# Nanobody interface on methylmalonyl-CoA epimerase

An exposed arginine, with a second arginine right beside it on the same helix, is the most distinctive feature of this site. The target is methylmalonyl-CoA epimerase from a Chloroflexota bacterium, an enzyme that interconverts the two epimers of methylmalonyl-CoA. The binder is a nanobody of 120 residues. Everything said here about structure and binding was computed; nothing was measured at the bench.

Target sequence: MKVEKVDHISIAVRDLEAAVERWQAMLGLQVARRYRDEEGEKINVAQFQVGETIIELMEPTSPDSEVQKFLDRRGEGIMLLSLRVEDCKQALQELQGKGAVVIDQEPRRFGEARFGFVHPKSFNGVLLELISGT

Starting nanobody sequence: QVQLQESGGGLVQAGGSLRLSCAASGSLNDDMAVGWYRQAPGKQRELVAAIYTDWLTRYANSVKGRFTISRDNAANTVYLQMNSLKPEDTAVYYCNVIEFLGPVVYVQYWGQGTQVTVSS

Here is the predicted structure of the unmutated complex.
Amino acid sequence: MKVEKVDHISIAVRDLEAAVERWQAMLGLQVARRYRDEEGEKINVAQFQVGETIIELMEPTSPDSEVQKFLDRRGEGIMLLSLRVEDCKQALQELQGKGAVVIDQEPRRFGEARFGFVHPKSFNGVLLELISGT
Amino acid sequence: QVQLQESGGGLVQAGGSLRLSCAASGSLNDDMAVGWYRQAPGKQRELVAAIYTDWLTRYANSVKGRFTISRDNAANTVYLQMNSLKPEDTAVYYCNVIEFLGPVVYVQYWGQGTQVTVSS
Repeated sequence: MKVEKVDHISIAVRDLEAAVERWQAMLGLQVARRYRDEEGEKINVAQFQVGETIIELMEPTSPDSEVQKFLDRRGEGIMLLSLRVEDCKQALQELQGKGAVVIDQEPRRFGEARFGFVHPKSFNGVLLELISGT
Repeated sequence: QVQLQESGGGLVQAGGSLRLSCAASGSLNDDMAVGWYRQAPGKQRELVAAIYTDWLTRYANSVKGRFTISRDNAANTVYLQMNSLKPEDTAVYYCNVIEFLGPVVYVQYWGQGTQVTVSS
């Protein structure tokens, strides 16, 4: 595979609007995009464009959200690192062949994007996402 | 080395509940990933639920809100609570454990499977 860039860094927060206000006031950033994924990941999201990458704040919308579980175990903080690749499925297969445990052997979908996670054991405890079509 | 034995399958009416258990012959610990897969006749084995870390749990979309995976390391057991069962949940259910030996080395263990049949 070829890693093209850091697509985004996702940060779990307990109160999205309070966090957005703080990041805007402290760093002078402006929210570039907001969305809600009630059916899939059960999150509210606000994104800041920072150069060629995105800093993404996520709050859970349900106790069943993985973001809620992360908050319960680790508190607020960086939850995942997402790297853009040309072909997500091929990239996940390559990592599996190198001995990584691939969580999403079939990529998940969000619009045109395809993404999947790799177990943190292979990346120093970092939850790595591979994403394509962004 | 881990050997896995599933139990708790059987015949149940639609809307009913079952609790699957998976007994491990070796010690389970929090560094191991655990999961349940299922295979219906003529279909490929698919993930039902997995616990990858102490905060990262995955469910198939078809079972979200109805099934709950849990683990009890002290009892060396993995569970699958299945509620609101549907005929399409009919399958052989397999327990899976992943033991990490290093950042690029792991071993998978599979049980023999337990049949779940949901009648309409």

Both chains are numbered sequentially as shown, not by an antibody scheme. The two arginines are target R73 and R74. Near them on the helix lie target E66, K69 and F70, and the rest of the site combines a nonpolar patch (M79, V101, I103, F117, L127) with a loop around G99 and a stretch from H119 to S122. In the starting model, the nanobody covered this surface with CDR2 and CDR3. Each variant below was built on the current lead, which at first was the starting design.

## The I103 and H119 patch

The first variant combined three mutations, D31E, Y52R and Y106V. In the nanobody's CDR1, D31 sat loosely near target K121. Y52, in CDR2, packed against target I103 and H119 and made a backbone hydrogen bond to H119. Y106, in CDR3, lay against target G99 and V101. When D31E/Y52R/Y106V was introduced into the current lead, predicted binding to the target weakened greatly, and the lead was kept. The model gave no reliable placement for the new side chains. Y52R put a charge where an aromatic ring had met a largely nonpolar patch, which may have hurt, but the three mutations could not be separated.

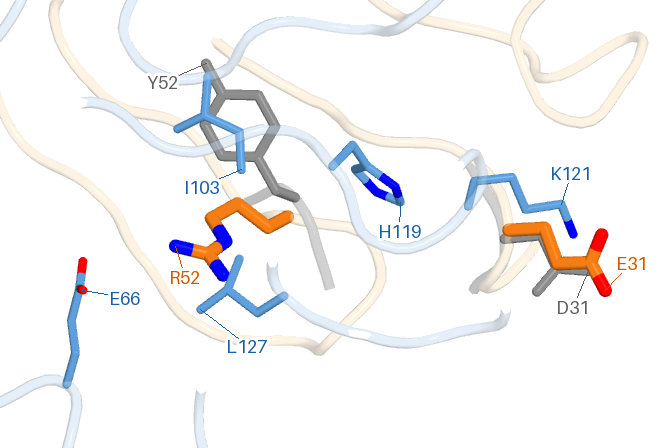
Close-up of Y52R and D31E on the earlier design's pose, with the old side chains in gray, the new ones in orange and target residues E66, I103, H119, K121 and L127 in blue. Dashes in these pictures mark polar contacts in a single prediction; some don't hold up in repeat predictions, and the text doesn't count them.

The next variant changed only Y52, to serine, at the same contacts with target I103 and H119. Predicted affinity for the Y52S variant went down sharply, and the lead stayed as it was. Again the interface was not modelled with confidence, so there were no new contacts to read. Serine is small and polar, and the likeliest cause was the loss of the aromatic ring.

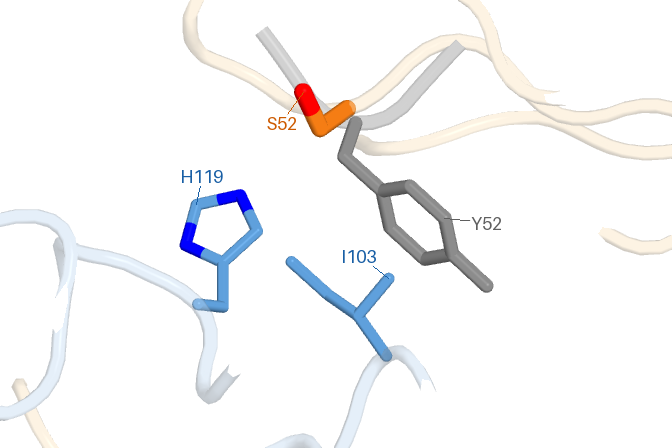
Close-up of Y52S on the earlier design's pose, with target residues I103 and H119.

## The arginine pair

D54Y/T57K changed two CDR2 residues. D54 packed on target R73 and formed salt bridges with both R73 and R74, while T57 made only slight contact with target E66 and K69. D54Y/T57K appeared strongly detrimental to binding in the predictions, and was not carried forward. No dependable new contacts emerged. The mutations removed a negative charge beside the arginines and brought a positive one close to target K69. The second change may have caused repulsion, though the share of each mutation is unknown.

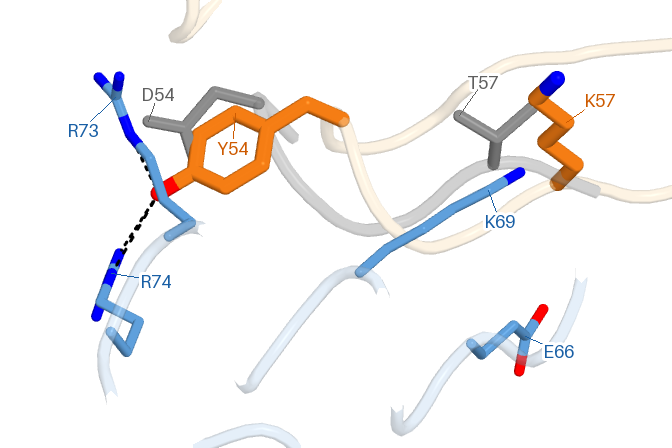
Close-up of D54Y and T57K, with target residues E66, K69, R73 and R74.

## The G99 loop

V104L was a single mutation in CDR3, where V104 packed on target G99. Note: V104L was expected to strengthen the complex with the target, and it became the current lead. In the new model, L104 touched target K98, G99, A100 and S122, all lightly. Leucine's slightly larger nonpolar side chain may have reached more of the loop, but such light contacts explain the gain only in part.

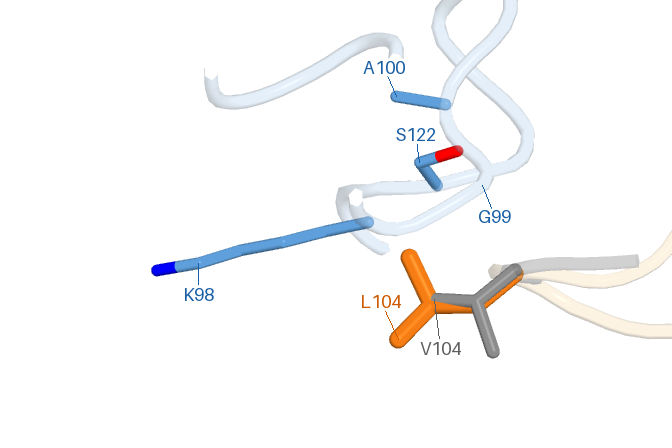
Close-up of V104L, with target residues K98, G99, A100 and S122.

The following variant stayed in CDR3 with I98P and L104I. I98 packed on target V101, and L104 had the light contacts just described. When I98P/L104I was introduced into the current lead, predicted binding became much weaker, so the lead did not change. The new side chains could not be placed with confidence. Proline restricts the backbone, which may have disturbed the CDR3 loop, but L104I was not tested apart from it.

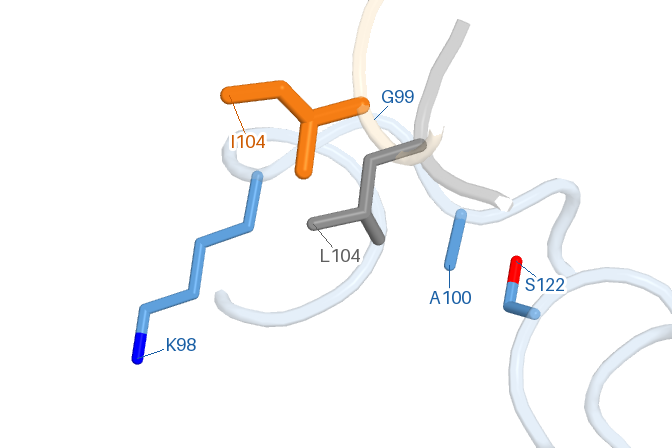
Close-up of L104I on the earlier design's pose, with target residues K98, G99, A100 and S122.

## The K69 helix and the acidic residues

D30E/T57Y paired a CDR1 mutation with one in CDR2. D30 had no lasting contact with the target, and T57 only brushed target E66 and K69. Predicted affinity for the D30E/T57Y variant went up, and both mutations joined the current lead. E30 still made no lasting contact, whereas Y57 now packed on target K69, and the nanobody's L56 settled against target I103. The larger aromatic side chain at position 57 may have contributed, although neither mutation was tried alone.

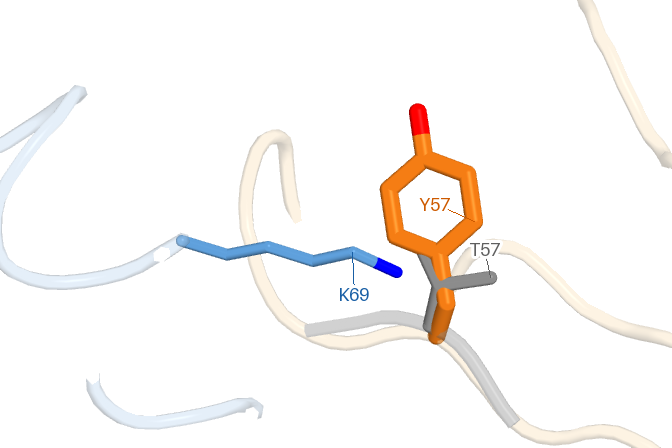
Close-up of T57Y, with target residue K69.

R58F/P103K/L104W reached across CDR2 and CDR3. R58 formed salt bridges with target E66 and D104 and packed on I103, despite lying close to the like-charged R108. P103 packed on target S122 and made a backbone hydrogen bond to it, and L104 lightly touched target K98, G99 and S122. R58F/P103K/L104W appeared highly detrimental to binding by prediction, and the lead was retained. The model offered no trustworthy new contacts. Phenylalanine cannot replace the positive charge that faced two acids, a plausible cause that the other two mutations leave unproven.

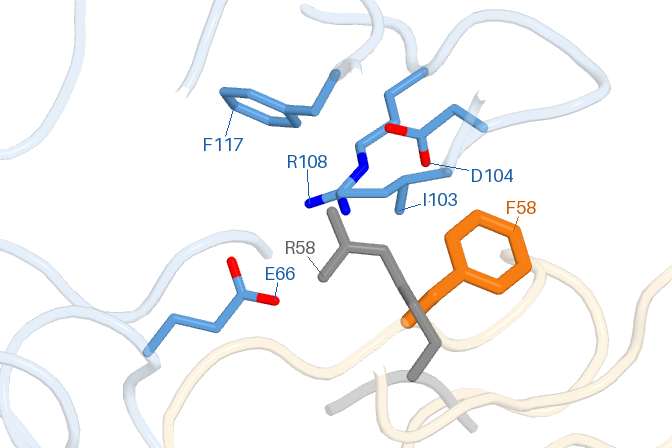
Close-up of R58F, with target residues E66, I103, D104, R108 and F117.

## The I103 patch and the G99 loop

Y52L returned to the tyrosine that packed on target I103 and H119 and made a backbone hydrogen bond to H119. Note: Y52L was expected to weaken the complex with the target, and it was set aside. L52 kept the packing on I103 and the backbone hydrogen bond, but no longer packed on H119. Elsewhere, the nanobody's L104 gained packing on target G99 as Y106 lost it. Leucine is nonpolar but not aromatic, so the missing ring against the histidine probably mattered.

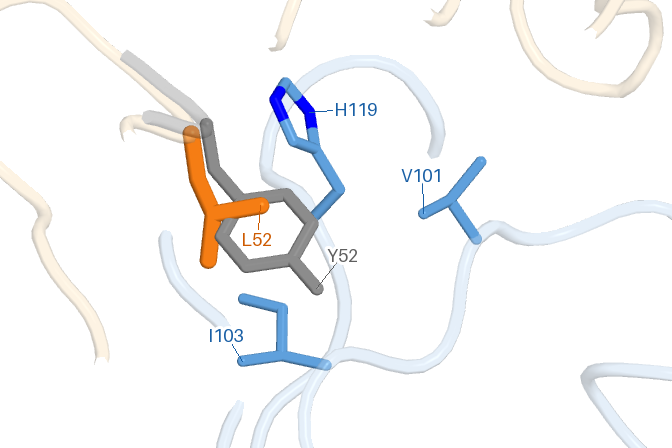
Close-up of Y52L, with target residues V101, I103 and H119.

I98P/L104G/Y106N changed three CDR3 residues. I98 packed on target V101, L104 lightly touched target K98, G99 and S122, and Y106 packed on target G99 and V101. When I98P/L104G/Y106N was introduced into the current lead, predicted binding weakened, and the lead stood. P98 still packed on V101, G104 made a backbone-to-backbone hydrogen bond with K98, and N106 kept only G99. The nanobody's F100 moved off target V101 and H119 onto G99, while its L56 left I103 for E66 and F117. The smaller or more polar side chains at 104 and 106 probably gave poorer nonpolar packing, but no single mutation could be blamed.

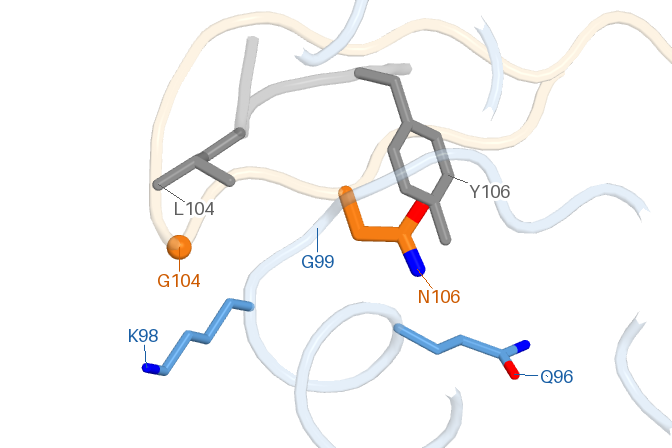
Close-up of Y106N and L104G, with target residues Q96, K98 and G99.

## The arginine pair and P120

T53V/D54H changed neighbouring CDR2 residues. T53 packed on target P120. D54 packed on target R73 and, in the current lead, also made a backbone hydrogen bond to it. Predicted affinity for the T53V/D54H variant went down, and neither mutation was kept. V53 still packed on P120, and H54 packed on R73 and hydrogen-bonded to it. The nanobody's Y52 gained target V101 and its L104 gained G99, but W55 lost both R73 and R74. That lost aromatic packing may explain the drop better than anything at the mutated positions themselves.

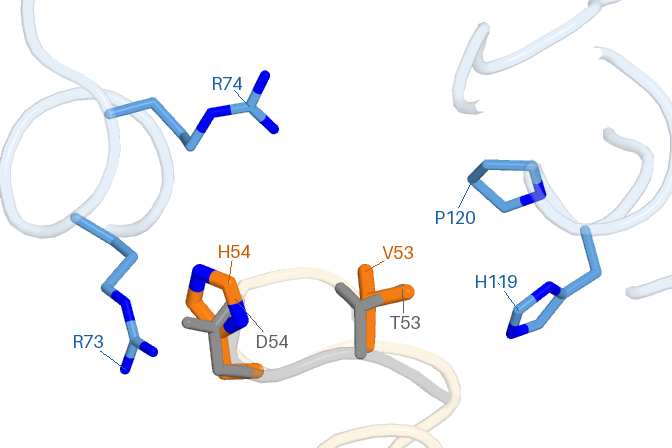
Close-up of D54H and T53V, with target residues R73, R74, H119 and P120.

## The F70 and M79 surface and its surroundings

W55Y/F100W/V105T exchanged one CDR2 residue and two in CDR3. W55 packed broadly on target K69, F70, R73, R74, M79 and L127; F100 packed on target V101, H119 and K121; V105 lay loosely near target G99. W55Y/F100W/V105T appeared beneficial to binding in the predictions and became the current lead. Y55 kept K69, F70, R74 and M79, W100 held the same three residues as before, and T105 stayed loosely near G99. Around them, nanobody Y52 gained target V101, T53 gained H119, and L56 exchanged I103 for F117, while Y106 lost G99. With some contacts gained and others lost, the model does not show which mutation helped.

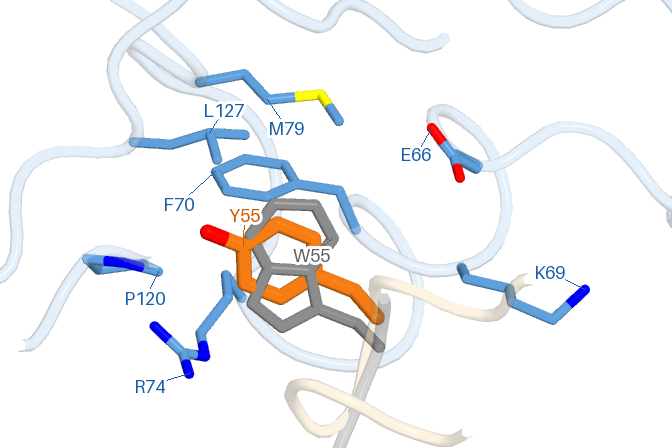
Close-up of W55Y, with target residues E66, K69, F70, R74, M79, P120 and L127.

L56I/L104V made two small nonpolar exchanges. L56 packed on target F117 and L127, and L104 on target G99. Note: L56I/L104V was expected to leave the complex with the target about as strong as before, and the lead was not replaced. I56 packed on I103 and L127, and V104 still packed on G99. Similar size and the same nonpolar character probably account for the small effect.

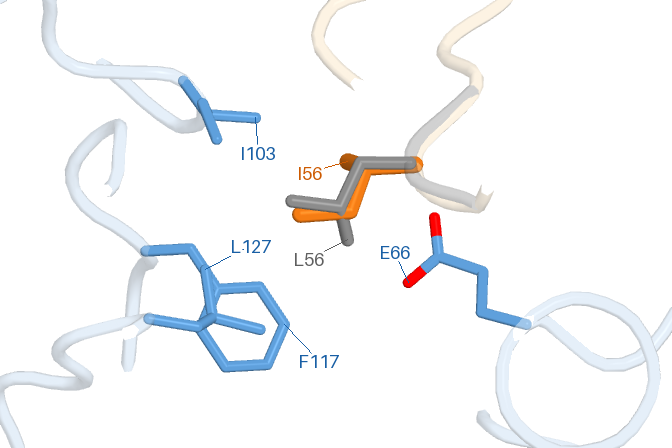
Close-up of L56I, with target residues E66, I103, F117 and L127.

Y55D/L56Y/Y57H altered three consecutive CDR2 residues. Y55 packed on target K69, F70, R74 and M79, L56 on target F117 and L127, and Y57 on target K69. When Y55D/L56Y/Y57H was introduced into the current lead, predicted binding weakened by a wide margin, and the lead remained. The model could not settle the new interface. Y55D replaced an aromatic ring with a charged group against nonpolar F70 and M79, a likely but unisolated cause.

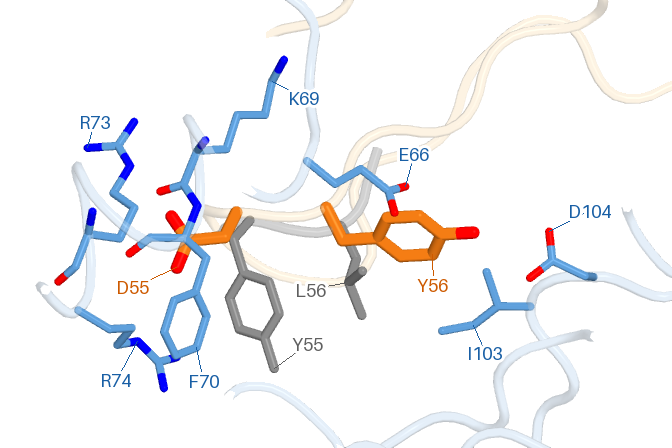
Close-up of L56Y and Y55D on the earlier design's pose, with target residues E66, K69, F70, R73, R74, I103 and D104.

D54F/L56I/W100F combined two CDR2 mutations with one in CDR3. D54 packed on target R73 and formed a salt bridge with R74, L56 packed on target F117 and L127, and W100 on target V101, H119 and K121. Predicted affinity for the D54F/L56I/W100F variant stayed about the same, and the lead was kept. F54 packed on both arginines, I56 on I103 and L127, and F100 on the same residues as W100. Nanobody E30 gained a salt bridge with target R73, Y57 a backbone hydrogen bond to E66, and P103 packing on S122. In exchange, T53 lost H119 and P120, and Y55 lost R74. Aromatic packing on the arginines may have offset the missing acid at position 54.

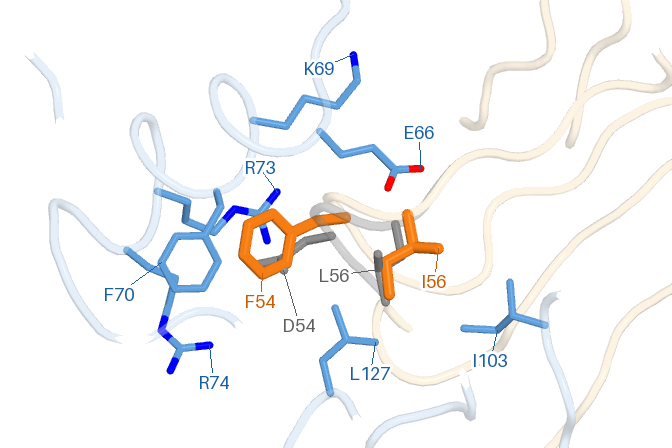
Close-up of L56I and D54F, with target residues E66, K69, F70, R73, R74, I103 and L127.

## The K121 edge

D31R/T53G/I98V touched all three CDRs. In the current lead, D31 packed on target K121 and formed a salt bridge with it, T53 packed on target H119 and P120, and I98 on target V101. D31R/T53G/I98V appeared severely detrimental to binding by prediction, and none of it was adopted. New contacts could not be assigned. D31R set a positive charge near a lysine, so repulsion is a reasonable suspicion, though the other mutations may have contributed.

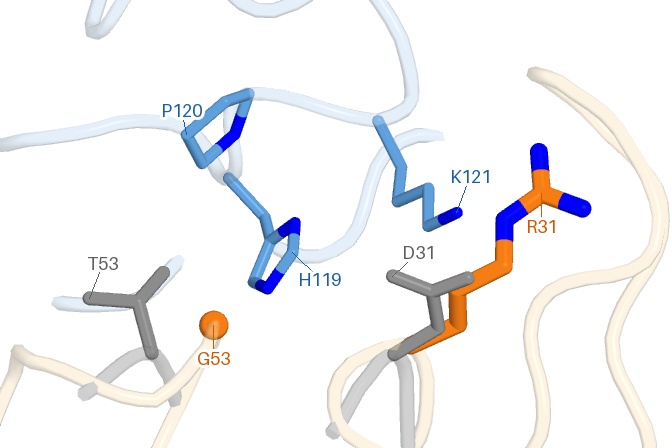
Close-up of D31R and T53G on the earlier design's pose, with target residues H119, P120 and K121.

## The H119 patch and the K69 helix

Y52F removed only the tyrosine's hydroxyl. Y52 packed on target V101, I103 and H119, with a backbone hydrogen bond to H119. Note: Y52F was expected to leave the complex with the target essentially unchanged, and the lead stayed in place. F52 kept every one of those contacts, while nanobody L56 lost its packing on target F117. The ring, rather than the hydroxyl, seemed to do most of the work here.

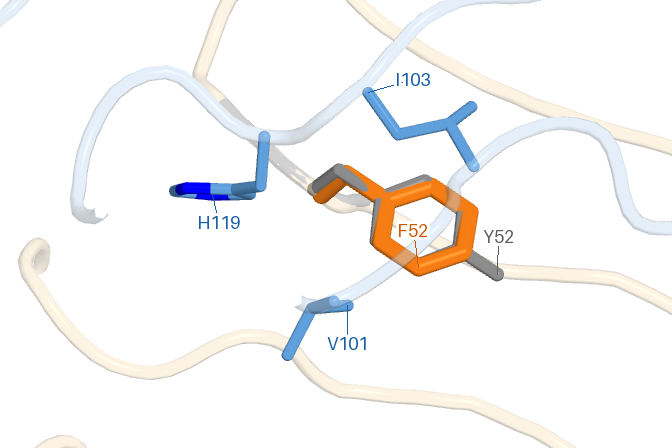
Close-up of Y52F, with target residues V101, I103 and H119.

Y55V/Y57R/L104F followed. Y55 packed on target K69, F70, R74 and M79, Y57 on target K69, and L104 on target G99. When Y55V/Y57R/L104F was introduced into the current lead, predicted binding fell steeply, and the lead was retained. No firm new contacts could be read. Two aromatic rings were lost beside the helix, and R57 added a positive charge near K69; either could have hurt.

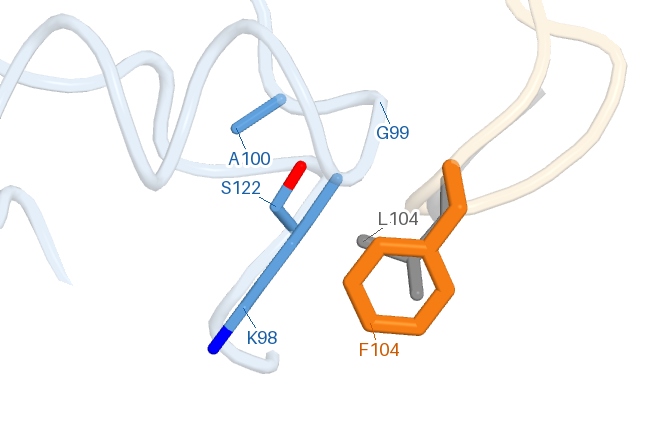
Close-up of L104F on the earlier design's pose, with target residues K98, G99, A100 and S122.

Y55R/L56M/P103L spanned CDR2 and CDR3. Y55 had the same four contacts, L56 packed on target F117 and L127, and P103 made a backbone hydrogen bond to target S122. Predicted affinity for the Y55R/L56M/P103L variant dropped heavily, and the lead did not change. The new side chains had no reliable placement. Y55R brought a positive charge towards target K69 and R74, a probable source of repulsion, but it was not tested alone.

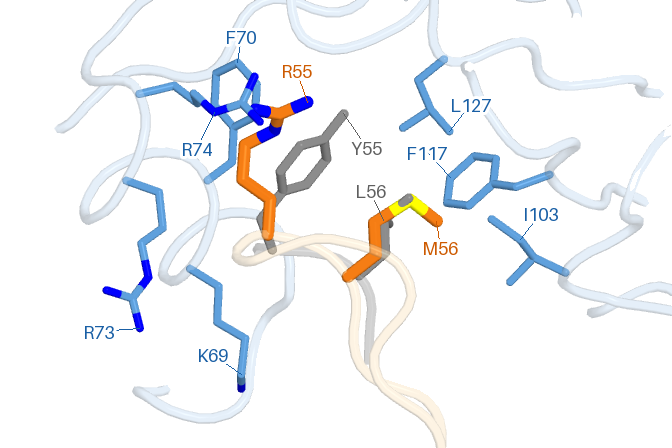
Close-up of Y55R and L56M on the earlier design's pose, with target residues K69, F70, R73, R74, I103, F117 and L127.

## The final design

The best design overall was the lead set by W55Y/F100W/V105T, which also carried V104L and D30E/T57Y. Its predicted binding was far better than that of the starting design, and its interface was modelled with confidence.

Final nanobody sequence: QVQLQESGGGLVQAGGSLRLSCAASGSLNEDMAVGWYRQAPGKQRELVAAIYTDYLYRYANSVKGRFTISRDNAANTVYLQMNSLKPEDTAVYYCNVIEWLGPLTYVQYWGQGTQVTVSS

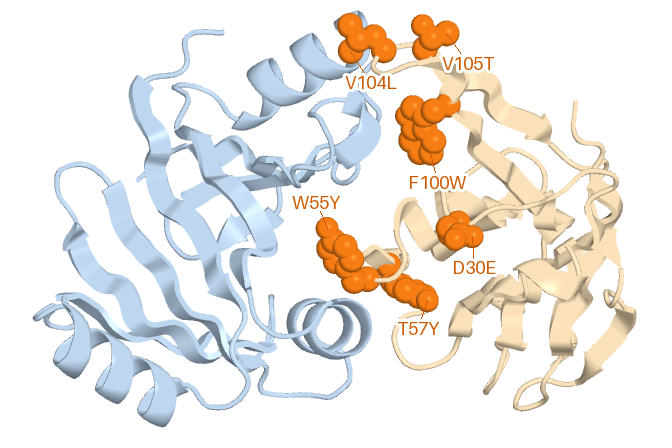
The whole final complex, with the target in pale blue, the binder in pale orange and the side chains that differ from the start as orange spheres.

## What this target wants from a binder

The predictions favor an aromatic ring at nanobody position 52, against target I103 and H119. This is the best-supported lesson, because single mutations showed it: phenylalanine matched tyrosine, leucine was worse, and serine was far worse. Position 55 also seems to want an aromatic residue over target K69, F70 and M79. Tyrosine and tryptophan both served there, whereas every variant with aspartate, valine or arginine fell far behind, always alongside other mutations.

At position 57, tyrosine against target K69 looks favorable, and lysine or arginine is best avoided, though neither was isolated. Position 56 tolerates leucine or isoleucine, and position 100 tolerates tryptophan or phenylalanine. At 104, leucine improved on valine when tested alone, but the two were about equal in a later pairing, so a modest nonpolar side chain is the safe choice near target G99.

Charge needs matching around the rim. The predictions favor keeping R58 opposite target E66 and D104, and D31 beside K121. Position 54 is less strict: aspartate suits the arginine pair, but phenylalanine held its own in one combination. Proline at 98 appeared only in weakened variants, so it is better avoided, as are changes to P103, which were tried only in combinations that did badly.